Student: The target is MTH1187 family thiamine-binding protein, from bacteria: MPMFQITIIPITGKTNIGVSDYIAEIIQFLKESKADYTLTPTATVVNCDTIEECFATMYKMHTLLFDRHNLPRIITNIMIDDRRDIKATPQDKIRDVEDKLI

The starting nanobody, numbered sequentially along the chain, is: QVQLVESGGGLVQAGGSLRLSCAASRSDLIIFFMGWYRQAPGKQRELVADISKSGGAFYADSVKGRFTIARDNAKNTAYLQMNSLKPEDTAVYYCNALIYLEALRPLWGQGTQVTVSS

Structure prediction before any mutation:
């Protein structure tokens, strides 16, 4: 079950302008699209059924703000975890680490 | 080859309704997202509505409550019901789909003129 972690950094060309409003638009898109997502302080984690769905979702998340605003630049950082030997959720991975804490 | 076949559109009075449709020319592909963008003269192309494979719909703020997107996955077809049309909705409407057929790629329709007279 593939997953990805994504951080989207809109570059507005102006200082100190409402980046949180832009991130909220992307999250609202995920919510309305019924995606399996988790927002963290530094990134958004998304679970997909297939690797193709991961890339389709990344594509929409990256392009959404360009499609709605006149932005000059977006920097996007992505980490993909495509494990095919077992089915594991992000919560399963966190729990496995937590169970090993002394 | 895969094409998007668009229909609907035309001239309508303000307050009227139109229904756009967009069908993929093949049935043996996966369509992750379907939707419409629009472009008025001298303006940037903007997203109007989008619908995921699971049926989740997203709308531009300017059309929420007036437009409804739906899809029929068996026919690989999307529909945009446009109600309470305003002159500001006048644009060329382009169907867009994000598909998988041997590779992930976007497809664009040829565009359909929608004109709303006051």
């Amino acid at each position: 079950m593939p997953m990805f972690q994504i951080t989207i950094i809109p570059i507005t060309g102006k200082t100190n302008i409402g980046v949180s409003d832009y991130i909220a638009e992307i999250i609202q898109f995920l919510k309305e699209s019924k995606a399996d997502y988790t927002l963290t302080p530094t990134a958004t984690v998304v679970n997909c059924d297939t690797i193709e769905e991961c890339f389709a979702t990344m594509y929409k998340m990256h392009t959404l703000l360009f499609d709605r605003h006149n932005l000059p630049r977006i920097i996007t950082n992505i980490m993909i975890d495509d494990r095919r030997d077992i089915k594991a959720t992000p919560q399963d991975k966190i729990r496995d680490v937590e169970d090993k804490l002394i | 080859q895969v094409q998007l076949v668009e229909s609907g559109g035309g001239l309508v009075q303000a307050g009227g309704s139109l229904r756009l449709s967009c069908a993929a020319s093949r049935s043996d592909l996966i369509i992750f997202f379907m939707g419409w963008y629009r472009q008025a003269p001298g303006k940037q192309r903007e997203l109007v509505a989008d619908i995921s494979k699971s049926g989740g719909a997203f709308y531009a703020d300017s059309v929420k409550g007036r437009f409804t997107i739906a899809r029929d996955n068996a026919k690989n077809t999307a529909y945009l019901q446009m109600n309470s049309l305003k002159p500001e909705d006048t644009a060329v409407y382009y169907c867009n789909a994000l598909i998988y057929l041997e590779a992930l790629r976007p497809l664009w329709g040829q565009g359909t003129q929608v004109t709303v007279s006051s």

The structures and the shifts in binding are all computed, and none has been checked by measurement.

What does F32L in the binder's CDR1 do?

Tutor: It is predicted to be deleterious. Binder F32 rests against target E52, E53 and A56, and with leucine the complex has no reliable placement. A broad ring probably covers this helical surface better than a smaller, branched side chain.

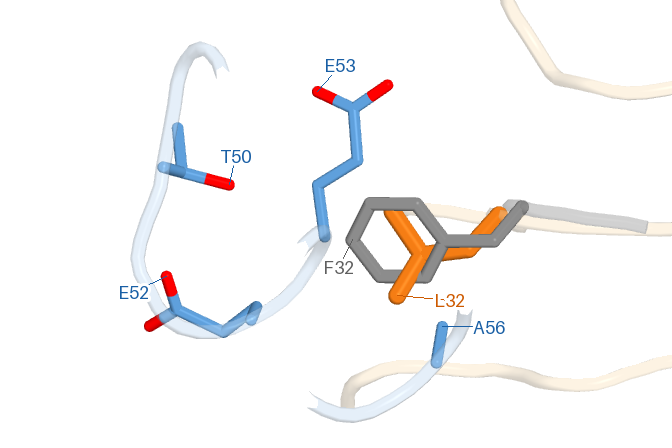
F32L near target E52, E53 and A56, with the old side chain gray, the new one orange and target residues blue. Here and below, any dashes link polar atoms that lie close in one sampled model; some don't hold up in repeat predictions, and the text doesn't count them.

Student: And next door, F33T?

Tutor: That substitution is also predicted to be deleterious. Binder F33 lies against target F29, A56 and K60, while the threonine variant cannot be positioned with confidence. Threonine is short and partly polar, so it likely leaves this greasy patch uncovered.

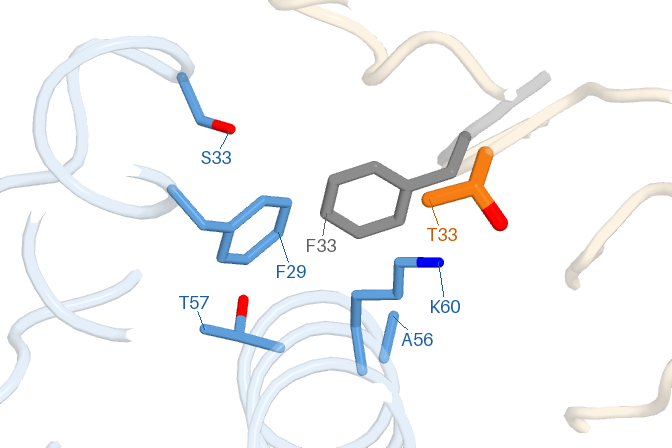
F33T with target F29, S33, A56, T57 and K60.

Student: What about F58K, in CDR2?

Tutor: The predicted effect is deleterious. Binder F58 touches target F29 and E32, and lysine leaves the binding arrangement uncertain. A positive charge might seem to suit E32, but it may be unwelcome beside the ring of F29.

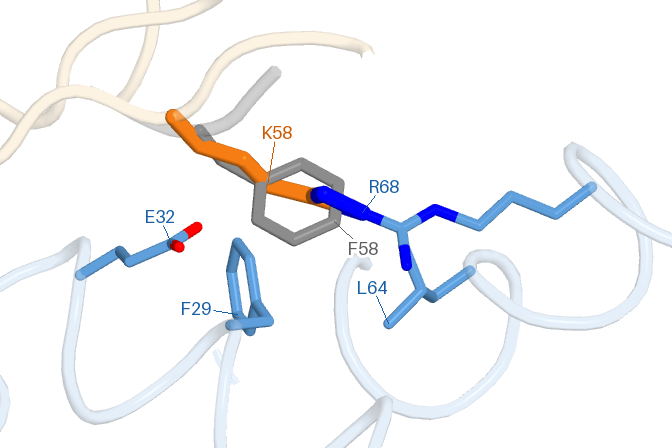
F58K with target F29, E32, L64 and R68.

Student: How does F58L compare?

Tutor: It is predicted to be neutral. Leucine keeps the contact with target F29 and trades E32 for L64. Binder S52 now rests on target S33 but loses its hydrogen bond there, binder K64 loses its salt bridge to target E32, and binder L98 leaves target K60. Position 58 apparently can do without a ring, though the starting design stays in place.

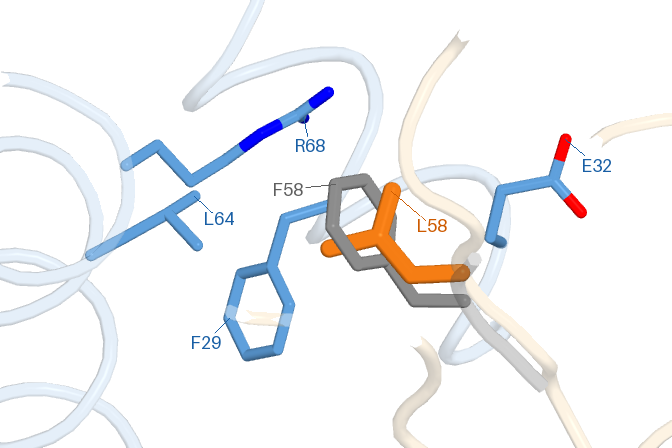
F58L with target F29, E32, L64 and R68.

Student: What happens with S52R, also in CDR2?

Tutor: Neutral is the prediction here too. Binder S52 hydrogen-bonds to the backbone of target S33. Arginine keeps that bond, adds one to the K34 backbone, lies against S33 and A35, and forms a salt bridge with E53. The new contacts bring no clear gain, perhaps because ordering a long, flexible side chain has a cost.

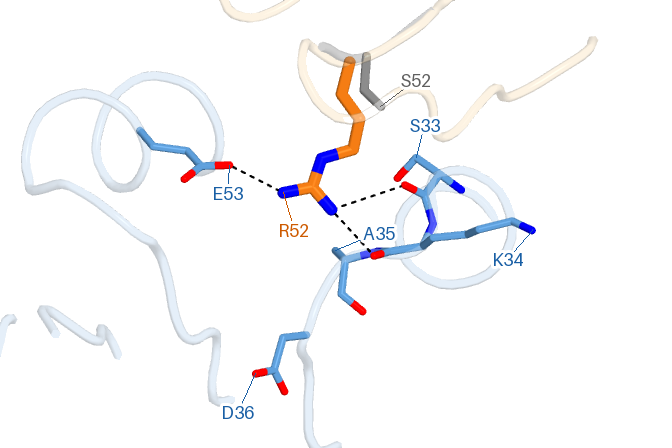
S52R with target S33, K34, A35, D36 and E53.

Student: And arginine at the other position, F58R?

Tutor: It is predicted to be deleterious. The phenylalanine's packing on target F29 and E32 gives way to a complex too uncertain to interpret. Together with lysine, this suggests that long, positive side chains fit poorly here, possibly because target K60 and R68 are nearby.

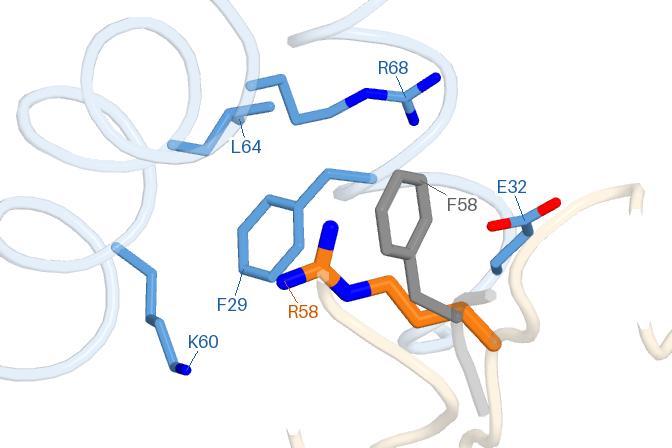
F58R with target F29, E32, K60, L64 and R68.

Student: What does P106E do in CDR3?

Tutor: This substitution is predicted to be strongly beneficial. The proline only grazes target Y59, whereas glutamate packs against it and forms a hydrogen bond, as suits a carboxylate beside a tyrosine. Elsewhere, binder F33 reaches target T57, binder S52 settles against target S33, and binder K53 forms a salt bridge with target D49, so the gain may be partly indirect. This becomes the best design so far.

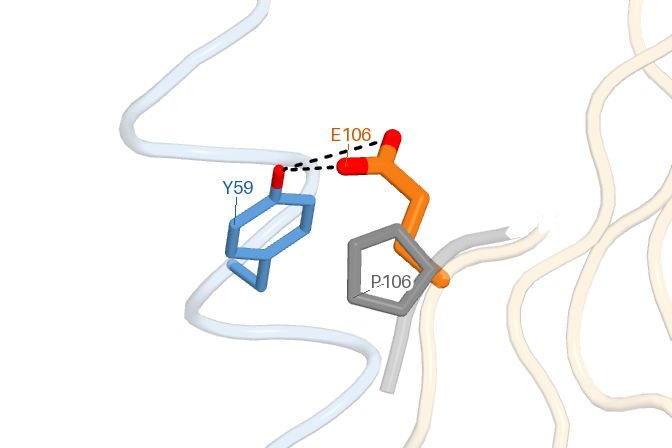
P106E with target Y59.

Student: With E106 in place, what about F58T?

Tutor: The prediction is that it is beneficial, and it is carried forward. In this background, binder F58 touches target Q28, F29, E32 and L64, while threonine keeps only F29 and E32. Binder Y37 also loses a hydrogen bond to target K60, and binder A57 loses its backbone bond with target E32. These losses don't explain the gain, though a compact side chain may let the surfaces sit together more comfortably.

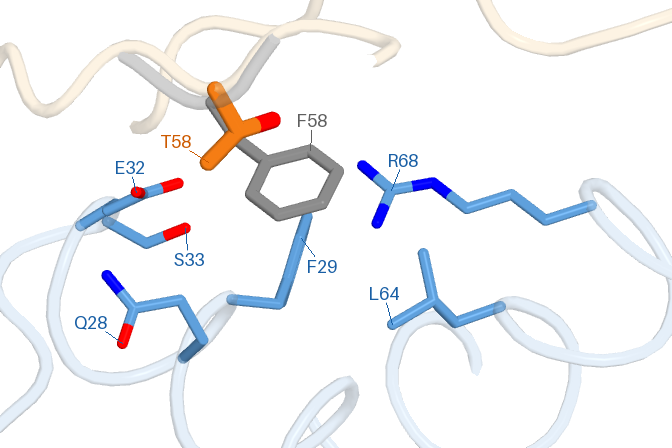
F58T with target Q28, F29, E32, S33, L64 and R68.

Student: How does the neighbouring A57H fare?

Tutor: Against the best design so far, it is predicted to be strongly deleterious. Binder A57 hardly meets target E32, and with histidine the two backbones share a hydrogen bond. That doesn't account for the drop. The bond needs no particular side chain, and the bulkier ring may be hard to accommodate.

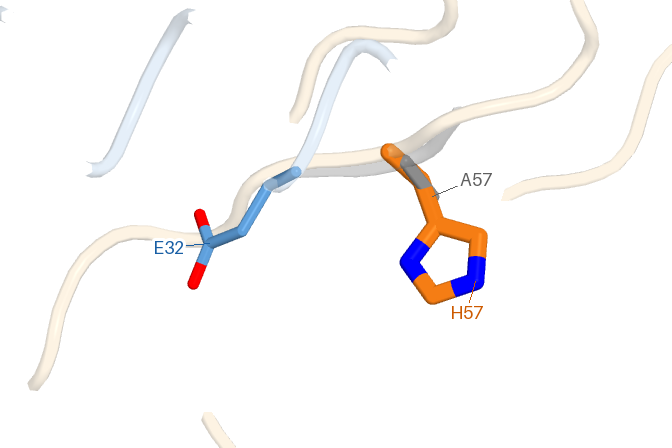
A57H with target E32.

Student: What about S52Q?

Tutor: A strongly deleterious effect is predicted. Binder S52 sits against target S33 and bonds to its backbone, and glutamine yields no dependable arrangement. Length alone is an unlikely cause, since arginine is tolerated in the starting design. Glutamine may fail to reproduce the backbone bond that serine and arginine both make.

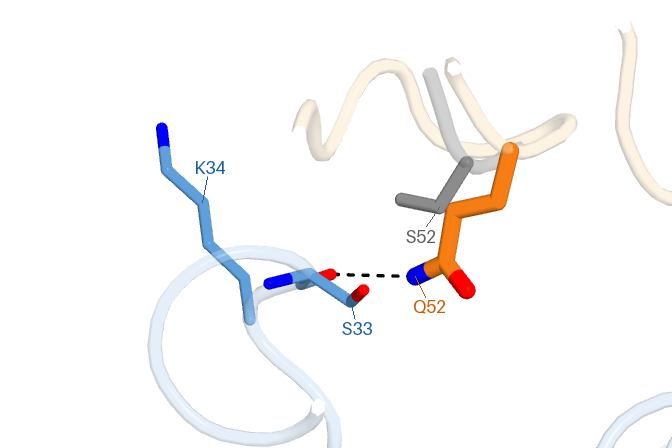
S52Q with target S33 and K34.

Student: And T58Y?

Tutor: It is predicted to be deleterious by a wide margin. Binder T58 touches target F29 and E32. Tyrosine keeps F29, leaves E32, reaches L64 and R68, and hydrogen-bonds to R68, while the backbone bond between binder A57 and target E32 returns. The richer contacts don't explain the result, but it agrees with threonine outperforming phenylalanine, suggesting that bulk is costly here.

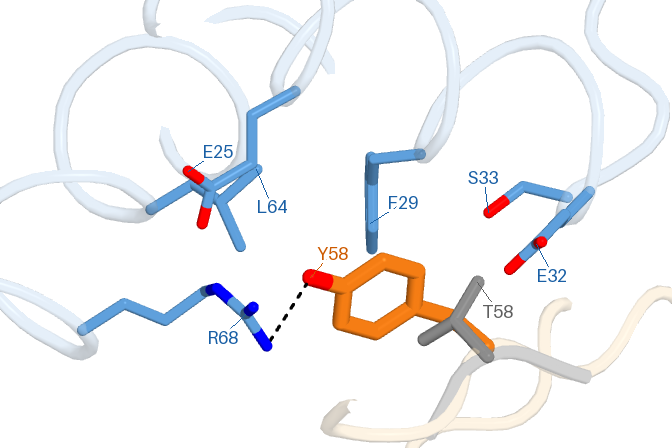
T58Y with target E25, F29, E32, S33, L64 and R68.

Student: What does L104W do in CDR3?

Tutor: Tryptophan is predicted to be strongly deleterious. It lies on target F55 and A56 just as binder L104 does, and the backbone bond between binder A57 and target E32 reappears. The contacts reveal no clear cause, but the larger ring finds no new partner and may crowd a site that leucine already fills.

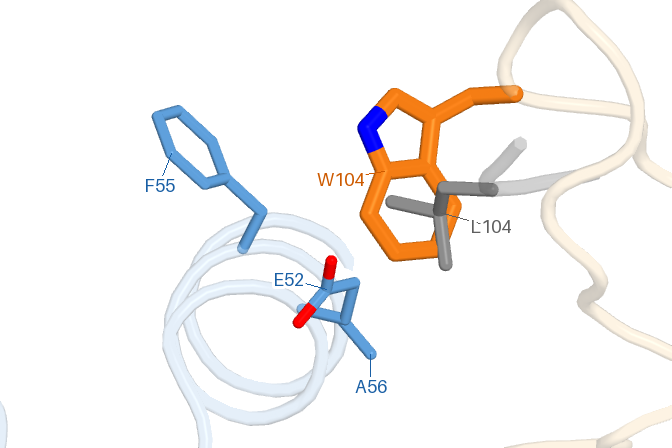
L104W with target E52, F55 and A56.

Student: How about S52V?

Tutor: The predicted outcome is strongly deleterious. Binder S52 packs and hydrogen-bonds at target S33, while the valine variant has no trustworthy placement. Valine's side chain cannot donate a hydrogen bond, which fits the idea that this position needs a well-placed donor for the target's backbone.

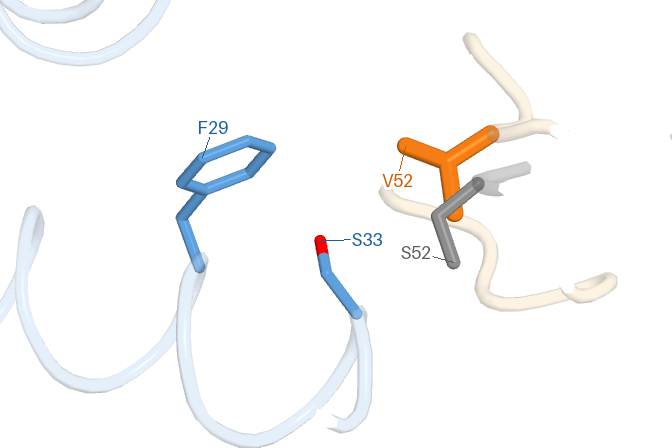
S52V with target F29 and S33.

Student: And L98V, in CDR3?

Tutor: That is predicted to be strongly deleterious. Binder L98 spans target A56, Y59 and K60, and the shorter valine no longer reaches K60. The missing carbon probably leaves a gap in the packing. Binder A57 again bonds to the backbone of target E32, so that bond is no sign of a better design.

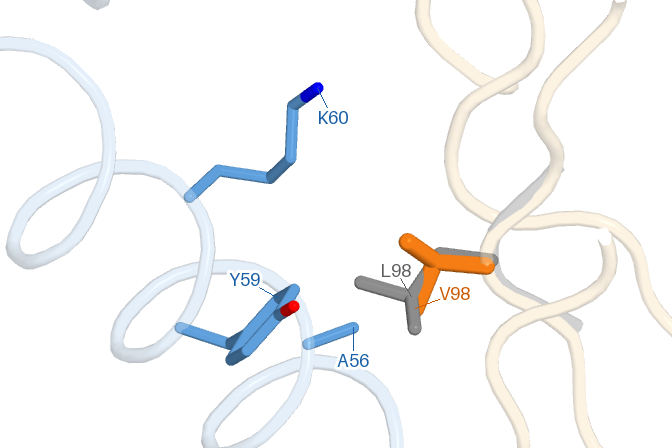
L98V with target A56, Y59 and K60.

Student: What does E106M do?

Tutor: Methionine is predicted to be strongly deleterious. It still lies against target Y59 but lacks the hydrogen bond made by binder E106. Since the side chains are similar in length, glutamate's advantage likely comes from its carboxylate, beyond just filling space or replacing proline.

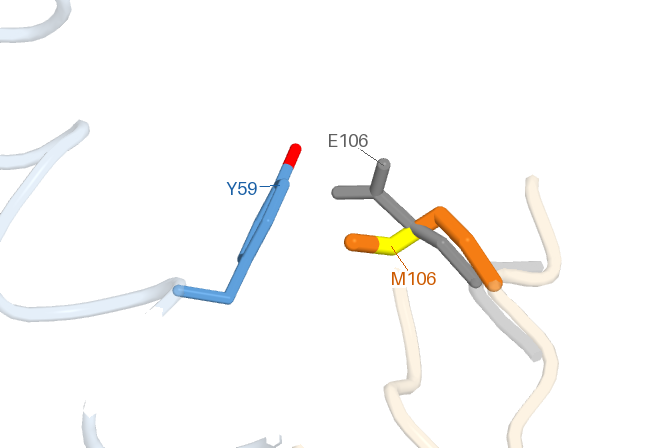
E106M with target Y59.

Student: And S54K, in CDR2?

Tutor: It is predicted to be beneficial, and it is kept. Binder S54 only skims target S33 and K34, whereas lysine packs against K34. Despite their like charges, lysines can lie together along their hydrocarbon stems with their tips apart. Target D36 is nearby, but no salt bridge to it appears.

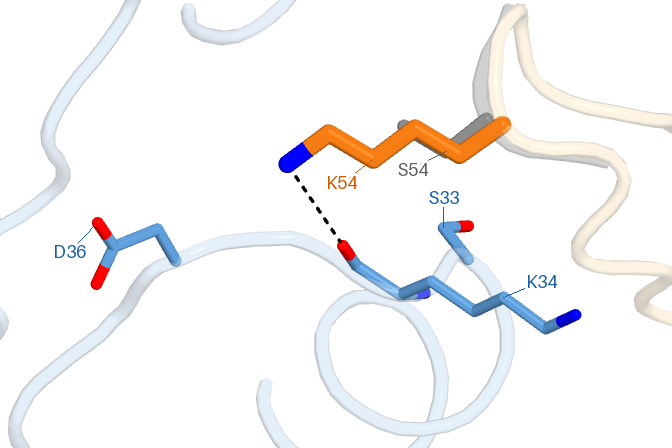
S54K with target S33, K34 and D36.

Student: Which design comes out best overall?

Tutor: The one combining P106E, F58T and S54K, which has a confidently modelled interface and is predicted to bind far better than the start: QVQLVESGGGLVQAGGSLRLSCAASRSDLIIFFMGWYRQAPGKQRELVADISKKGGATYADSVKGRFTIARDNAKNTAYLQMNSLKPEDTAVYYCNALIYLEALRELWGQGTQVTVSS

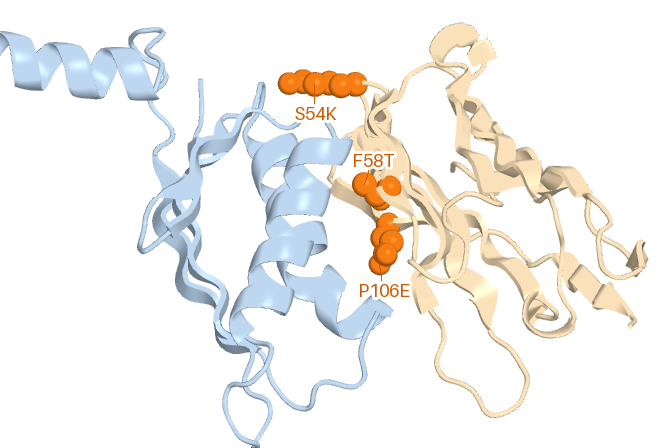
The whole final complex, target pale blue and binder pale orange, with side chains that differ from the start as orange spheres.

Student: So what does this target want from a binder?

Tutor: The predictions favor a closely fitted hydrophobic centre around target A56, with phenylalanines at binder 32 and 33 and leucines at 98 and 104. Around it, they favor glutamate at 106 bonding to target Y59, serine at 52 bonding to the backbone of target S33, compact threonine at 58 against target F29 and E32, and lysine at 54 along target K34.

The final model also has salt bridges from binder D50 to target K60 and from binder K53 to target D49 and E53, plus hydrogen bonds from the framework to target F66 and D67, though no step tests these directly.

The predictions argue against shrinking 32, 33 or 98, and against tryptophan at 104, histidine at 57, tyrosine or a long positive side chain at 58, glutamine or valine at 52, and methionine at 106. They appear to reward fit and well-placed hydrogen bonds more than simply touching more of the target.